# Substitutions in a minibinder against a PIN domain-containing protein

The target was a PIN domain-containing protein from unclassified Euryarchaeota.

Target sequence: MKLFVDTGPLVARVYRPDAHHRASIDVFRRLSAGDLPYRLLYTSNFVVDEVLTRLLYEGGHAGALQGLRLLRDSTVLRILHVTEEDEREADRVFSRFSDQRISYTDCTSKVLMDRHGIATAFSFDRDFEIMGCSRIP

Starting binder sequence: DDDDDSEEGRRRRRERDREKYADGKDIFKMSVKQVEAEKKGAFKRINAKYNAKLRKASEEDRERIRAAYDRELEDAFDMFNEARRKARRQEQ

Predicted starting complex, target first:
């Protein structure tokens, strides 16, 4: 199965003071060991932007560089690129959830998940469930 | 033909995968650390192969190439994961 990895887990993996640090590294360890059904891991260039921005402000430039190396050197985490077509569809998703505080980045993630047949997101918030995705943990 | 259900078919598939993704190395006798290093190398090679194919692909061919890419990653993951589980048991 495929898994989309959201901003929160990637930040928490790198930034030890994050409240979700242990939960994040536990899930990544289980994924690597084959203890979960997800063999293919994805994220997006919009998620990368959010991760590096948060790490910069929370962990300084050194923390952001650690995150950059993790994201760019990973052989298992594939970074999908948001196209113009994806953005047009994300605009529709963003407009549809007008009564929710779902970020535009999460809307682009939903569009990419649909296009690549990804049913489940690794995320610590409920936005993906509200948009009709499965979520772990 | 390679029948997934036959014992001989499974043996032939395992041998092909080992040759294809591990250069014929006996990964089932390696330590956990050695298996993880071989897995990283194999994924790097698969990624490079398919990124090159996708750069050259027509719009029409991209879906087929992505499906093949996914299949190779899954096959490699399953093989190295089996080797890692064996190595972990041996190290306990």
């Amino acid at each position: 199965m495929k898994l989309f990895v959201d901003t929160g887990p990637l930040v928490a993996r790198v930034y030890r003071p994050d409240a979700h640090h242990r939960a994040s590294i536990d899930v990544f360890r289980r994924l690597s060991a084959g203890d979960l059904p997800y063999r293919l891991l994805y994220t997006s260039n919009f998620v990368v932007d959010e991760v590096l921005t948060r790490l910069l402000y929370e962990g300084g430039h050194a923390g952001a560089l650690q995150g950059l190396r993790l994201l760019r050197d990973s052989t298992v985490l594939r970074i999908l690129h948001v196209t113009e077509e994806d953005e047009r569809e994300a605009d529709r998703v963003f407009s549809r959830f007008s009564d929710q505080r779902i970020s535009y980045t999460d809307c682009t993630s939903k569009v990419l998940m649909d296009r690549h047949g990804i049913a489940t997101a690794f995320s610590f918030d409920r936005d993906f469930e509200i948009m009709g995705c499965s979520r772990i943990p | 033909d390679d029948d997934d259900d036959s014992e001989e078919g499974r043996r032939r598939r395992r041998e092909r995968d080992r040759e294809k993704y591990a250069d014929g190395k006996d990964i089932f006798k390696m330590s956990v650390k050695q298996v993880e290093a071989e897995k990283k190398g194999a994924f790097k090679r698969i990624n490079a192969k398919y990124n090159a194919k996708l750069r050259k692909a027509s719009e029409e061919d991209r879906e087929r190439i992505r499906a093949a890419y996914d299949r190779e990653l899954e096959d490699a993951f399953d093989m190295f994961n089996e080797a890692r589980r064996k190595a972990r048991r041996q190290e306990q």

All structures and effects described here were predicted, and none rests on a binding measurement.

## F to W at position 43

Substituting W for F43 in the binder's second helix lowered computed binding. F43 had rested against target loop residues T75 and V76, whereas W43 reached only V76. The larger ring may have fitted this loop less well, and a new hydrogen bond from binder R84 to the target's A33 backbone did not compensate.

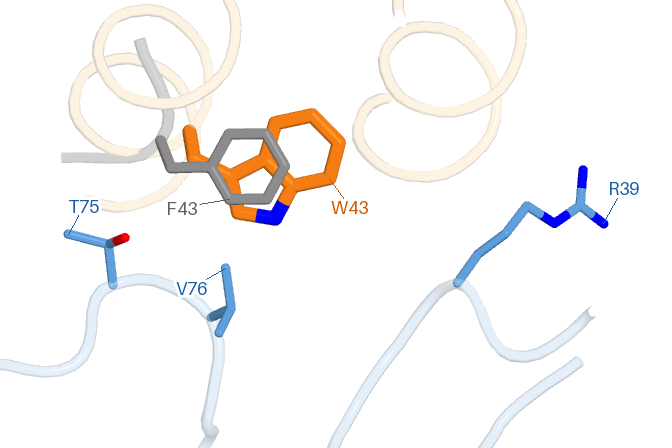
F to W at position 43 near target R39, T75 and V76, with the old side chain gray, the new one orange and target residues blue. Throughout, dashed lines are the polar contacts of just the one model drawn; some don't hold up in repeat predictions, and the text doesn't count them.

## F to E at position 77

This mutant was predicted to bind far worse. F77, in the binder's third helix, had lain against target G34 and R39, and with E there no reliable complex emerged. A flat ring can cover exposed backbone and the hydrocarbon stem of arginine, which a carboxylate probably could not.

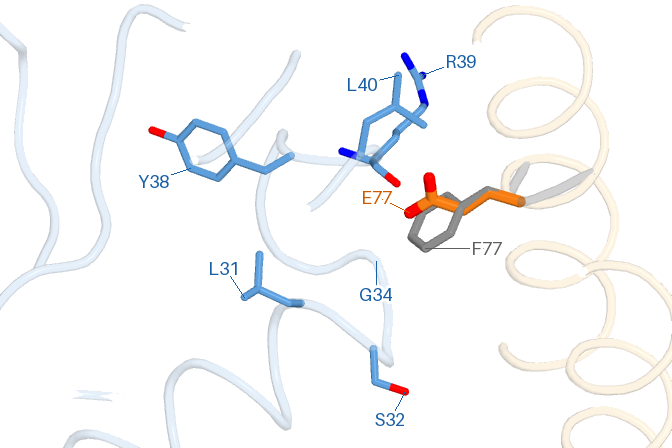
F to E at position 77, overlaid on the baseline pose, near target G34 and R39.

## L to D at position 73

Computed binding fell steeply with D at position 73 in the third helix. The leucine had touched target L40 and R78, but the mutant's placement was uncertain. A short, charged side chain plausibly left L40 poorly covered.

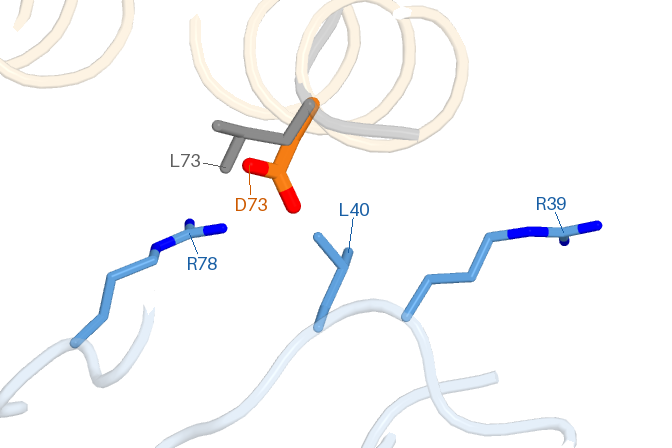
L to D at position 73, overlaid on the baseline pose, near target R39, L40 and R78.

## F to P at position 77 and D to E at position 78

Together these substitutions sent computed binding far down, leaving no dependable pose. Binder F77 had covered target G34 and R39, while binder D78 had formed a salt bridge with R39. Proline removed the ring and may have distorted the helix, although the two effects could not be separated.

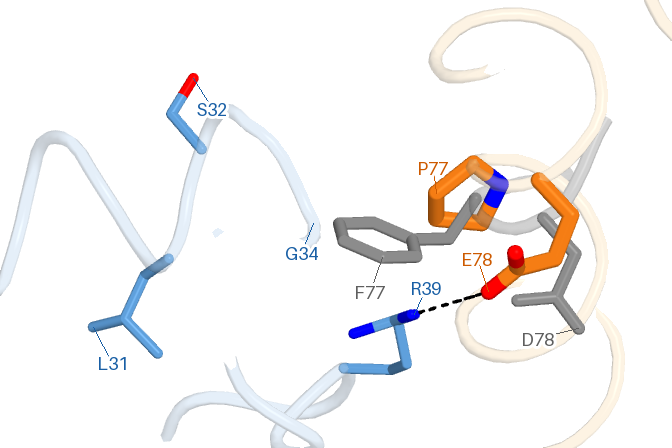
F to P at position 77 and D to E at position 78, near target G34 and R39.

## E to W at position 74

With W at position 74, the binder was predicted to bind much worse. E74 had fitted against target R39 and L40, and the mutant found no convincing placement. The bulky ring may have crowded this spot while removing a negative charge beside the arginine.

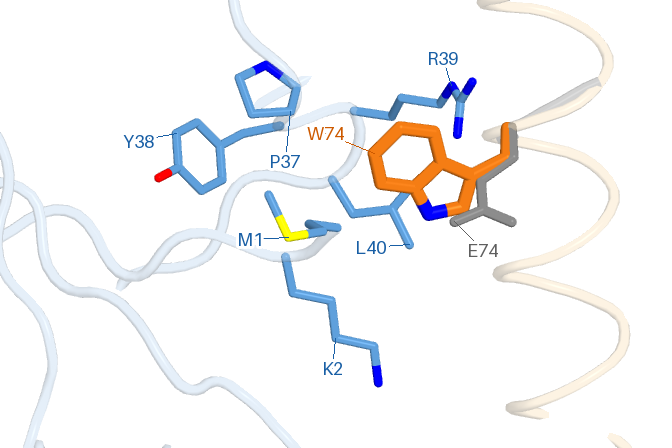
E to W at position 74, overlaid on the baseline pose, near target R39 and L40.

## D to E at position 70 and F to N at position 77

A large drop in computed binding followed this pair, and the pose became unreliable. Binder D70 had formed salt bridges with target K2 and R78, touched L40 and hydrogen-bonded to Y42. Glutamate might have overreached that network, but losing the binder's F77 ring could also explain the result.

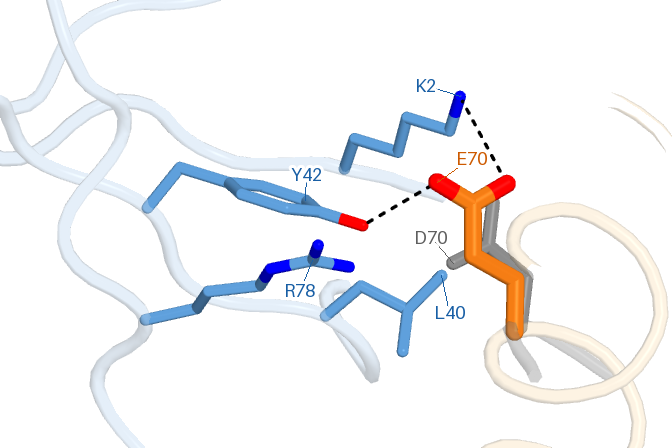
D to E at position 70, near target K2, L40, Y42 and R78.

## F to N at position 43 and R to E at position 66

Computed binding went up, and this double mutant became the baseline. Binder N43 kept the contact with target T75 but gave up V76. In the third helix, R66 had leaned on target H116, whereas E66 formed a salt bridge with target R78, which binder L73 no longer touched. The charge reversal plausibly suited this basic patch, though neither substitution was tested alone.

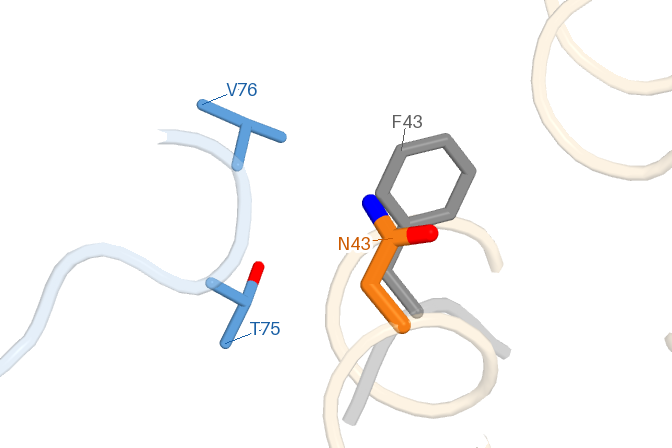
F to N at position 43, near target T75 and V76.

## D to F at position 70

Placing F at position 70 cut computed binding sharply and yielded no trustworthy pose. The aspartate had engaged target K2, L40, Y42 and R78. A phenyl ring could replace neither its salt bridges nor its hydrogen bond, suggesting that this site needed polar chemistry.

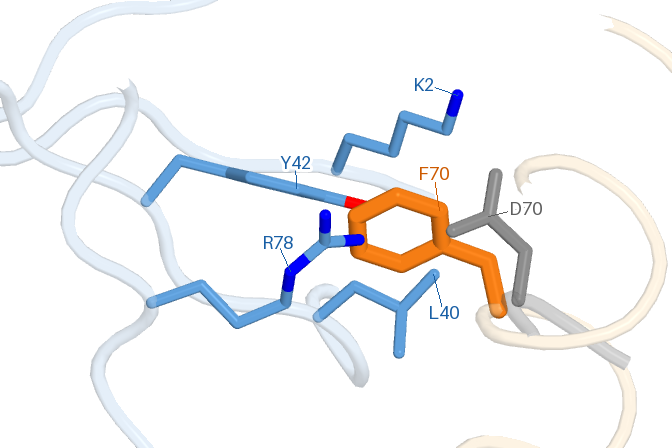
D to F at position 70, overlaid on the baseline pose, near target K2, L40, Y42 and R78.

## N to V at position 81

The V81 mutant was predicted to bind better and was carried forward. In the third helix, N81 had only grazed target S32, A33 and G34. Valine settled against A33 and G34, where a small nonpolar group probably suited the exposed surface. Binder R85 also gained hydrogen bonds to their backbones and a salt bridge with target D35, although binder E74 lost a salt bridge with target R39.

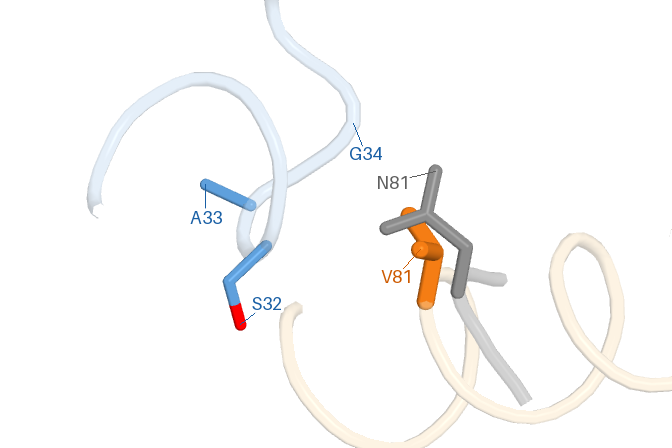
N to V at position 81, near target S32, A33 and G34.

## L to W at position 73

Computed binding stayed about level with W at position 73, so the baseline was kept. Leucine had touched target L40 and R78 in the baseline model; tryptophan touched L40 and V76 and hydrogen-bonded to the R39 backbone. Binder N43 gained a hydrogen bond to target T75, but binder D70 lost its bonds to target K2 and Y42. These changes may have cancelled out.

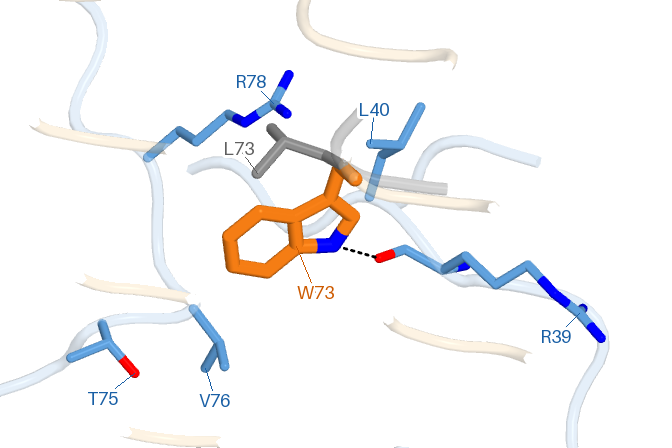
L to W at position 73, near target R39, L40, V76 and R78.

## F to R at position 77

Arginine at position 77 made predicted binding far worse, with no well-supported pose. It removed the ring that had covered target G34 and R39 and probably brought two positive charges together.

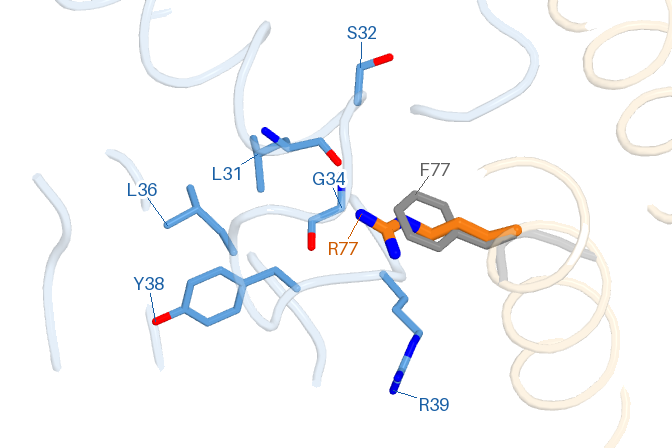
F to R at position 77, overlaid on the baseline pose, near target G34 and R39.

## F to D at position 77

This substitution drove computed binding far below the baseline. Binder D77 touched target R39 and formed a salt bridge with it, but lacked the phenylalanine's contact with G34. Binder E74 lost contact with target R39, and binder V81 and R85 with target A33. New links from binder R84 to target A33 and binder R88 to target D35 did not make up for this. Charge pairing was apparently a poor replacement for the ring.

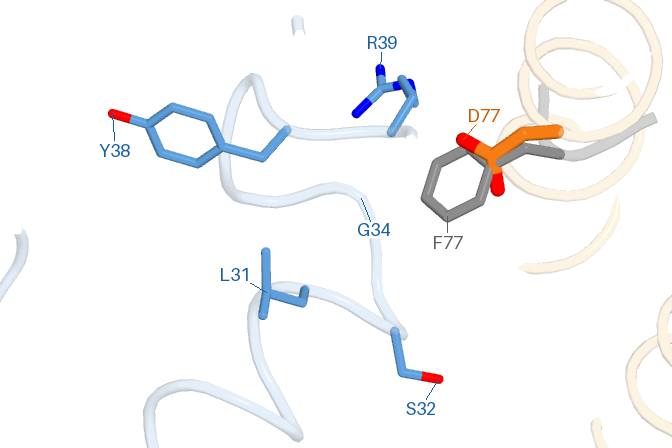
F to D at position 77, near target G34 and R39.

## F to Y at position 77 and D to P at position 78

The pair was predicted to bind much worse and could not be placed reliably. Tyrosine kept a ring where binder F77 had met target G34 and R39, but added a hydroxyl. Proline removed binder D78's salt bridge with R39 and may have bent the helix, so tyrosine's own effect remained unknown.

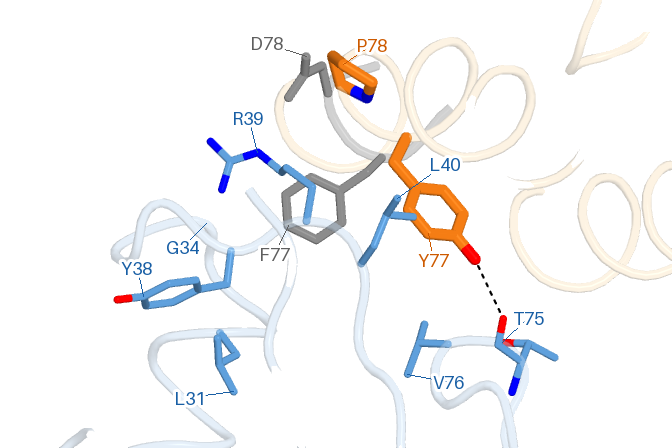
F to Y at position 77 and D to P at position 78, near target G34 and R39.

## L to R at position 73

Computed binding rose with R at position 73, making this mutant the baseline. Like leucine, it lay against target L40, and it added a hydrogen bond to target Y42. Its long stem and polar tip probably served both neighbors well enough to outweigh the nearby like charge of target R78.

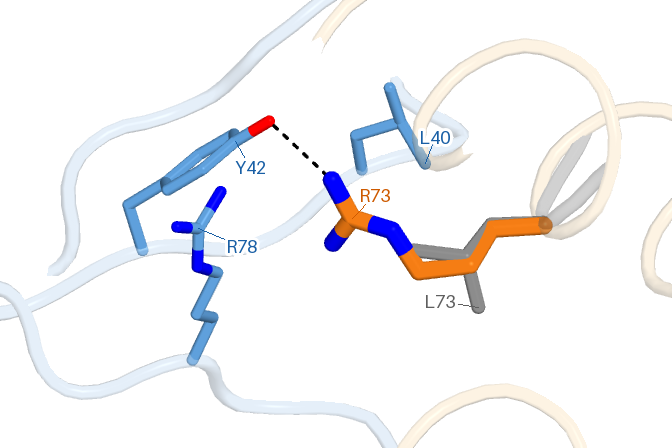
L to R at position 73, near target L40, Y42 and R78.

## N to F at position 47 and D to I at position 70

These substitutions brought a steep fall in computed binding and an uncertain pose. N47, in the binder's second helix, had hydrogen-bonded to the target's T75 backbone, while binder D70 had bonded to target K2 and Y42. Neither nonpolar side chain could supply those bonds, and either loss may have mattered.

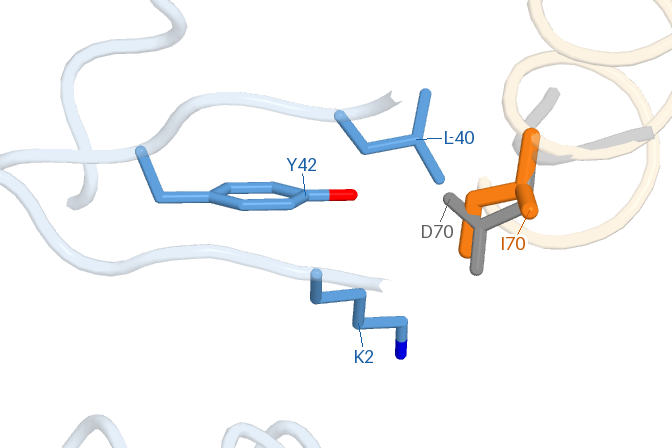
D to I at position 70, near target K2, L40 and Y42.

## E to D at position 74

Shortening this acidic side chain reduced computed binding. Binder E74 had rested on target R39 and L40, with a salt bridge to R39, whereas D74 hardly reached either. The position seemed to need length as well as charge.

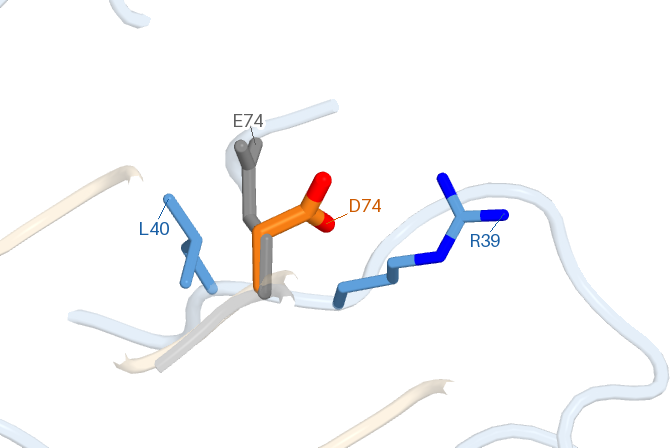
E to D at position 74, near target R39 and L40.

## L to I at position 54

Predicted binding was essentially unchanged, and the substitution was not kept. Both side chains, in the binder's second helix, only brushed target R78, consistent with a conservative change at the interface's edge.

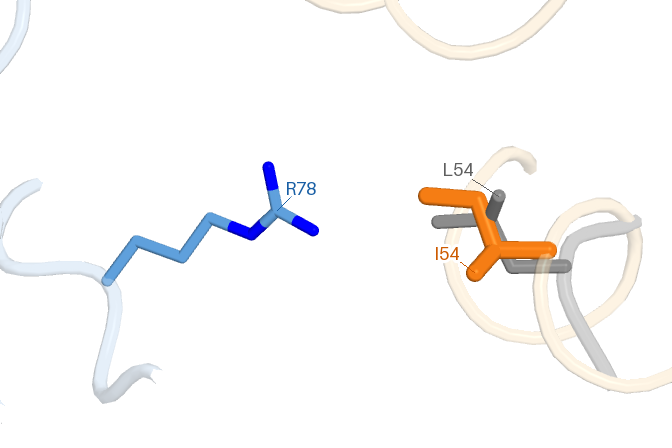
L to I at position 54, near target R78.

## K to L at position 39 and R to V at position 85

This mutant was predicted to bind worse. Binder K39 had only skimmed target S32, but binder R85 had bonded to the target's G34 backbone and to D35. Neither replacement held a stable contact, and binder V81 slipped off target A33 and G34, although binder R84 gained hydrogen bonds to S32. Losing R85 was the likelier cause, but it was not isolated.

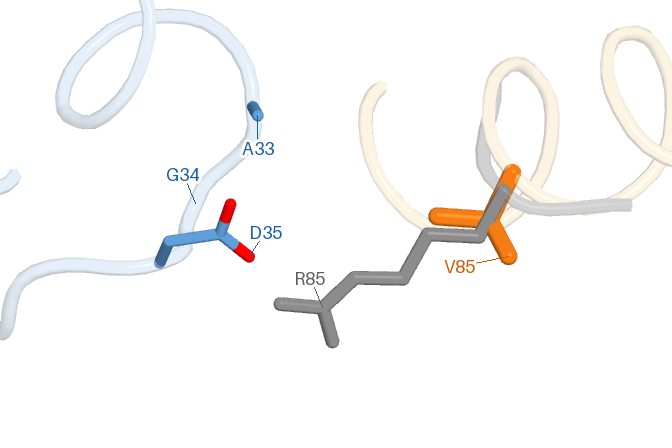
R to V at position 85, near target A33, G34 and D35.

## L to M at position 54

Computed binding went down with M54, which lacked even leucine's faint contact with target R78. Binder R73 traded its hydrogen bond to target Y42 for one to the V76 backbone, binder D78 stopped resting on target R39, and binder Y50 engaged target R78. The cost may have been indirect, as position 54's own contacts did not explain it.

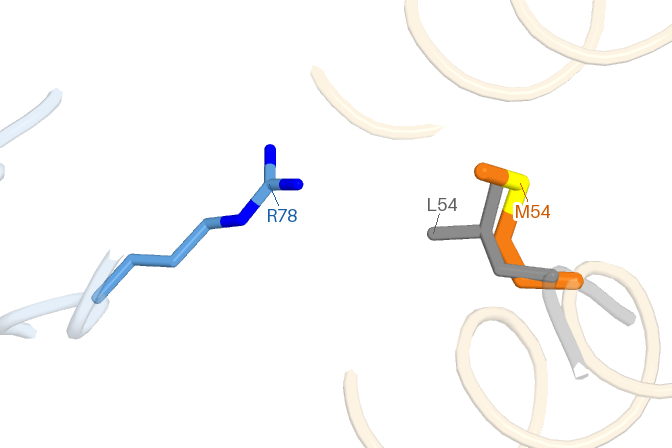
L to M at position 54, near target R78.

## The final design and the target's preferences

The best design carried F to N at position 43, R to E at position 66, L to R at position 73 and N to V at position 81. It had a confidently modelled interface and was predicted to bind far better than the start.

Final binder sequence: DDDDDSEEGRRRRRERDREKYADGKDIFKMSVKQVEAEKKGANKRINAKYNAKLRKASEEDRERIEAAYDREREDAFDMFVEARRKARRQEQ

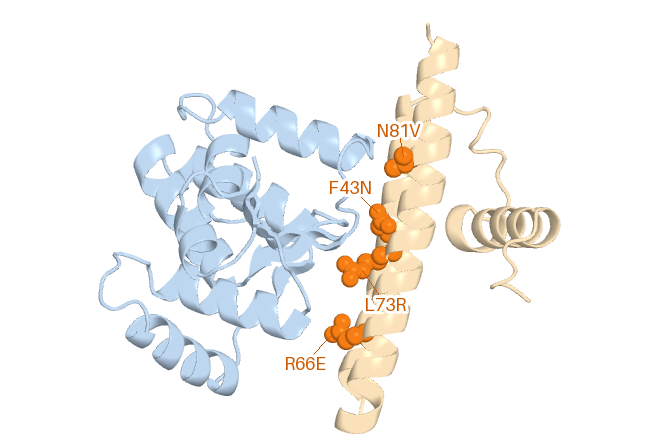
The final complex, with the target pale blue, the binder pale orange and side chains that differ from the start as orange spheres.

The predictions favored a third helix with F77 and a small nonpolar V81 covering the target's surface around G34, flanked by a full-length E74 at target R39 and L40. They also favored D70 facing target K2 and Y42, and a long, polar-tipped R73 spanning target L40 and Y42. Support for the binder's other links came only from combined substitutions: acidic E66 to target R78, acidic D78 to target R39, basic R85 to target D35, and polar N43 and N47 to target T75.

The predictions disfavored charged residues at binder position 77, a nonpolar residue at 70, aspartate at 73 or 74, tryptophan at 43 or 74, methionine at 54, and both pairs that put proline in the third helix. An added salt bridge did not repay the loss of a well-placed ring.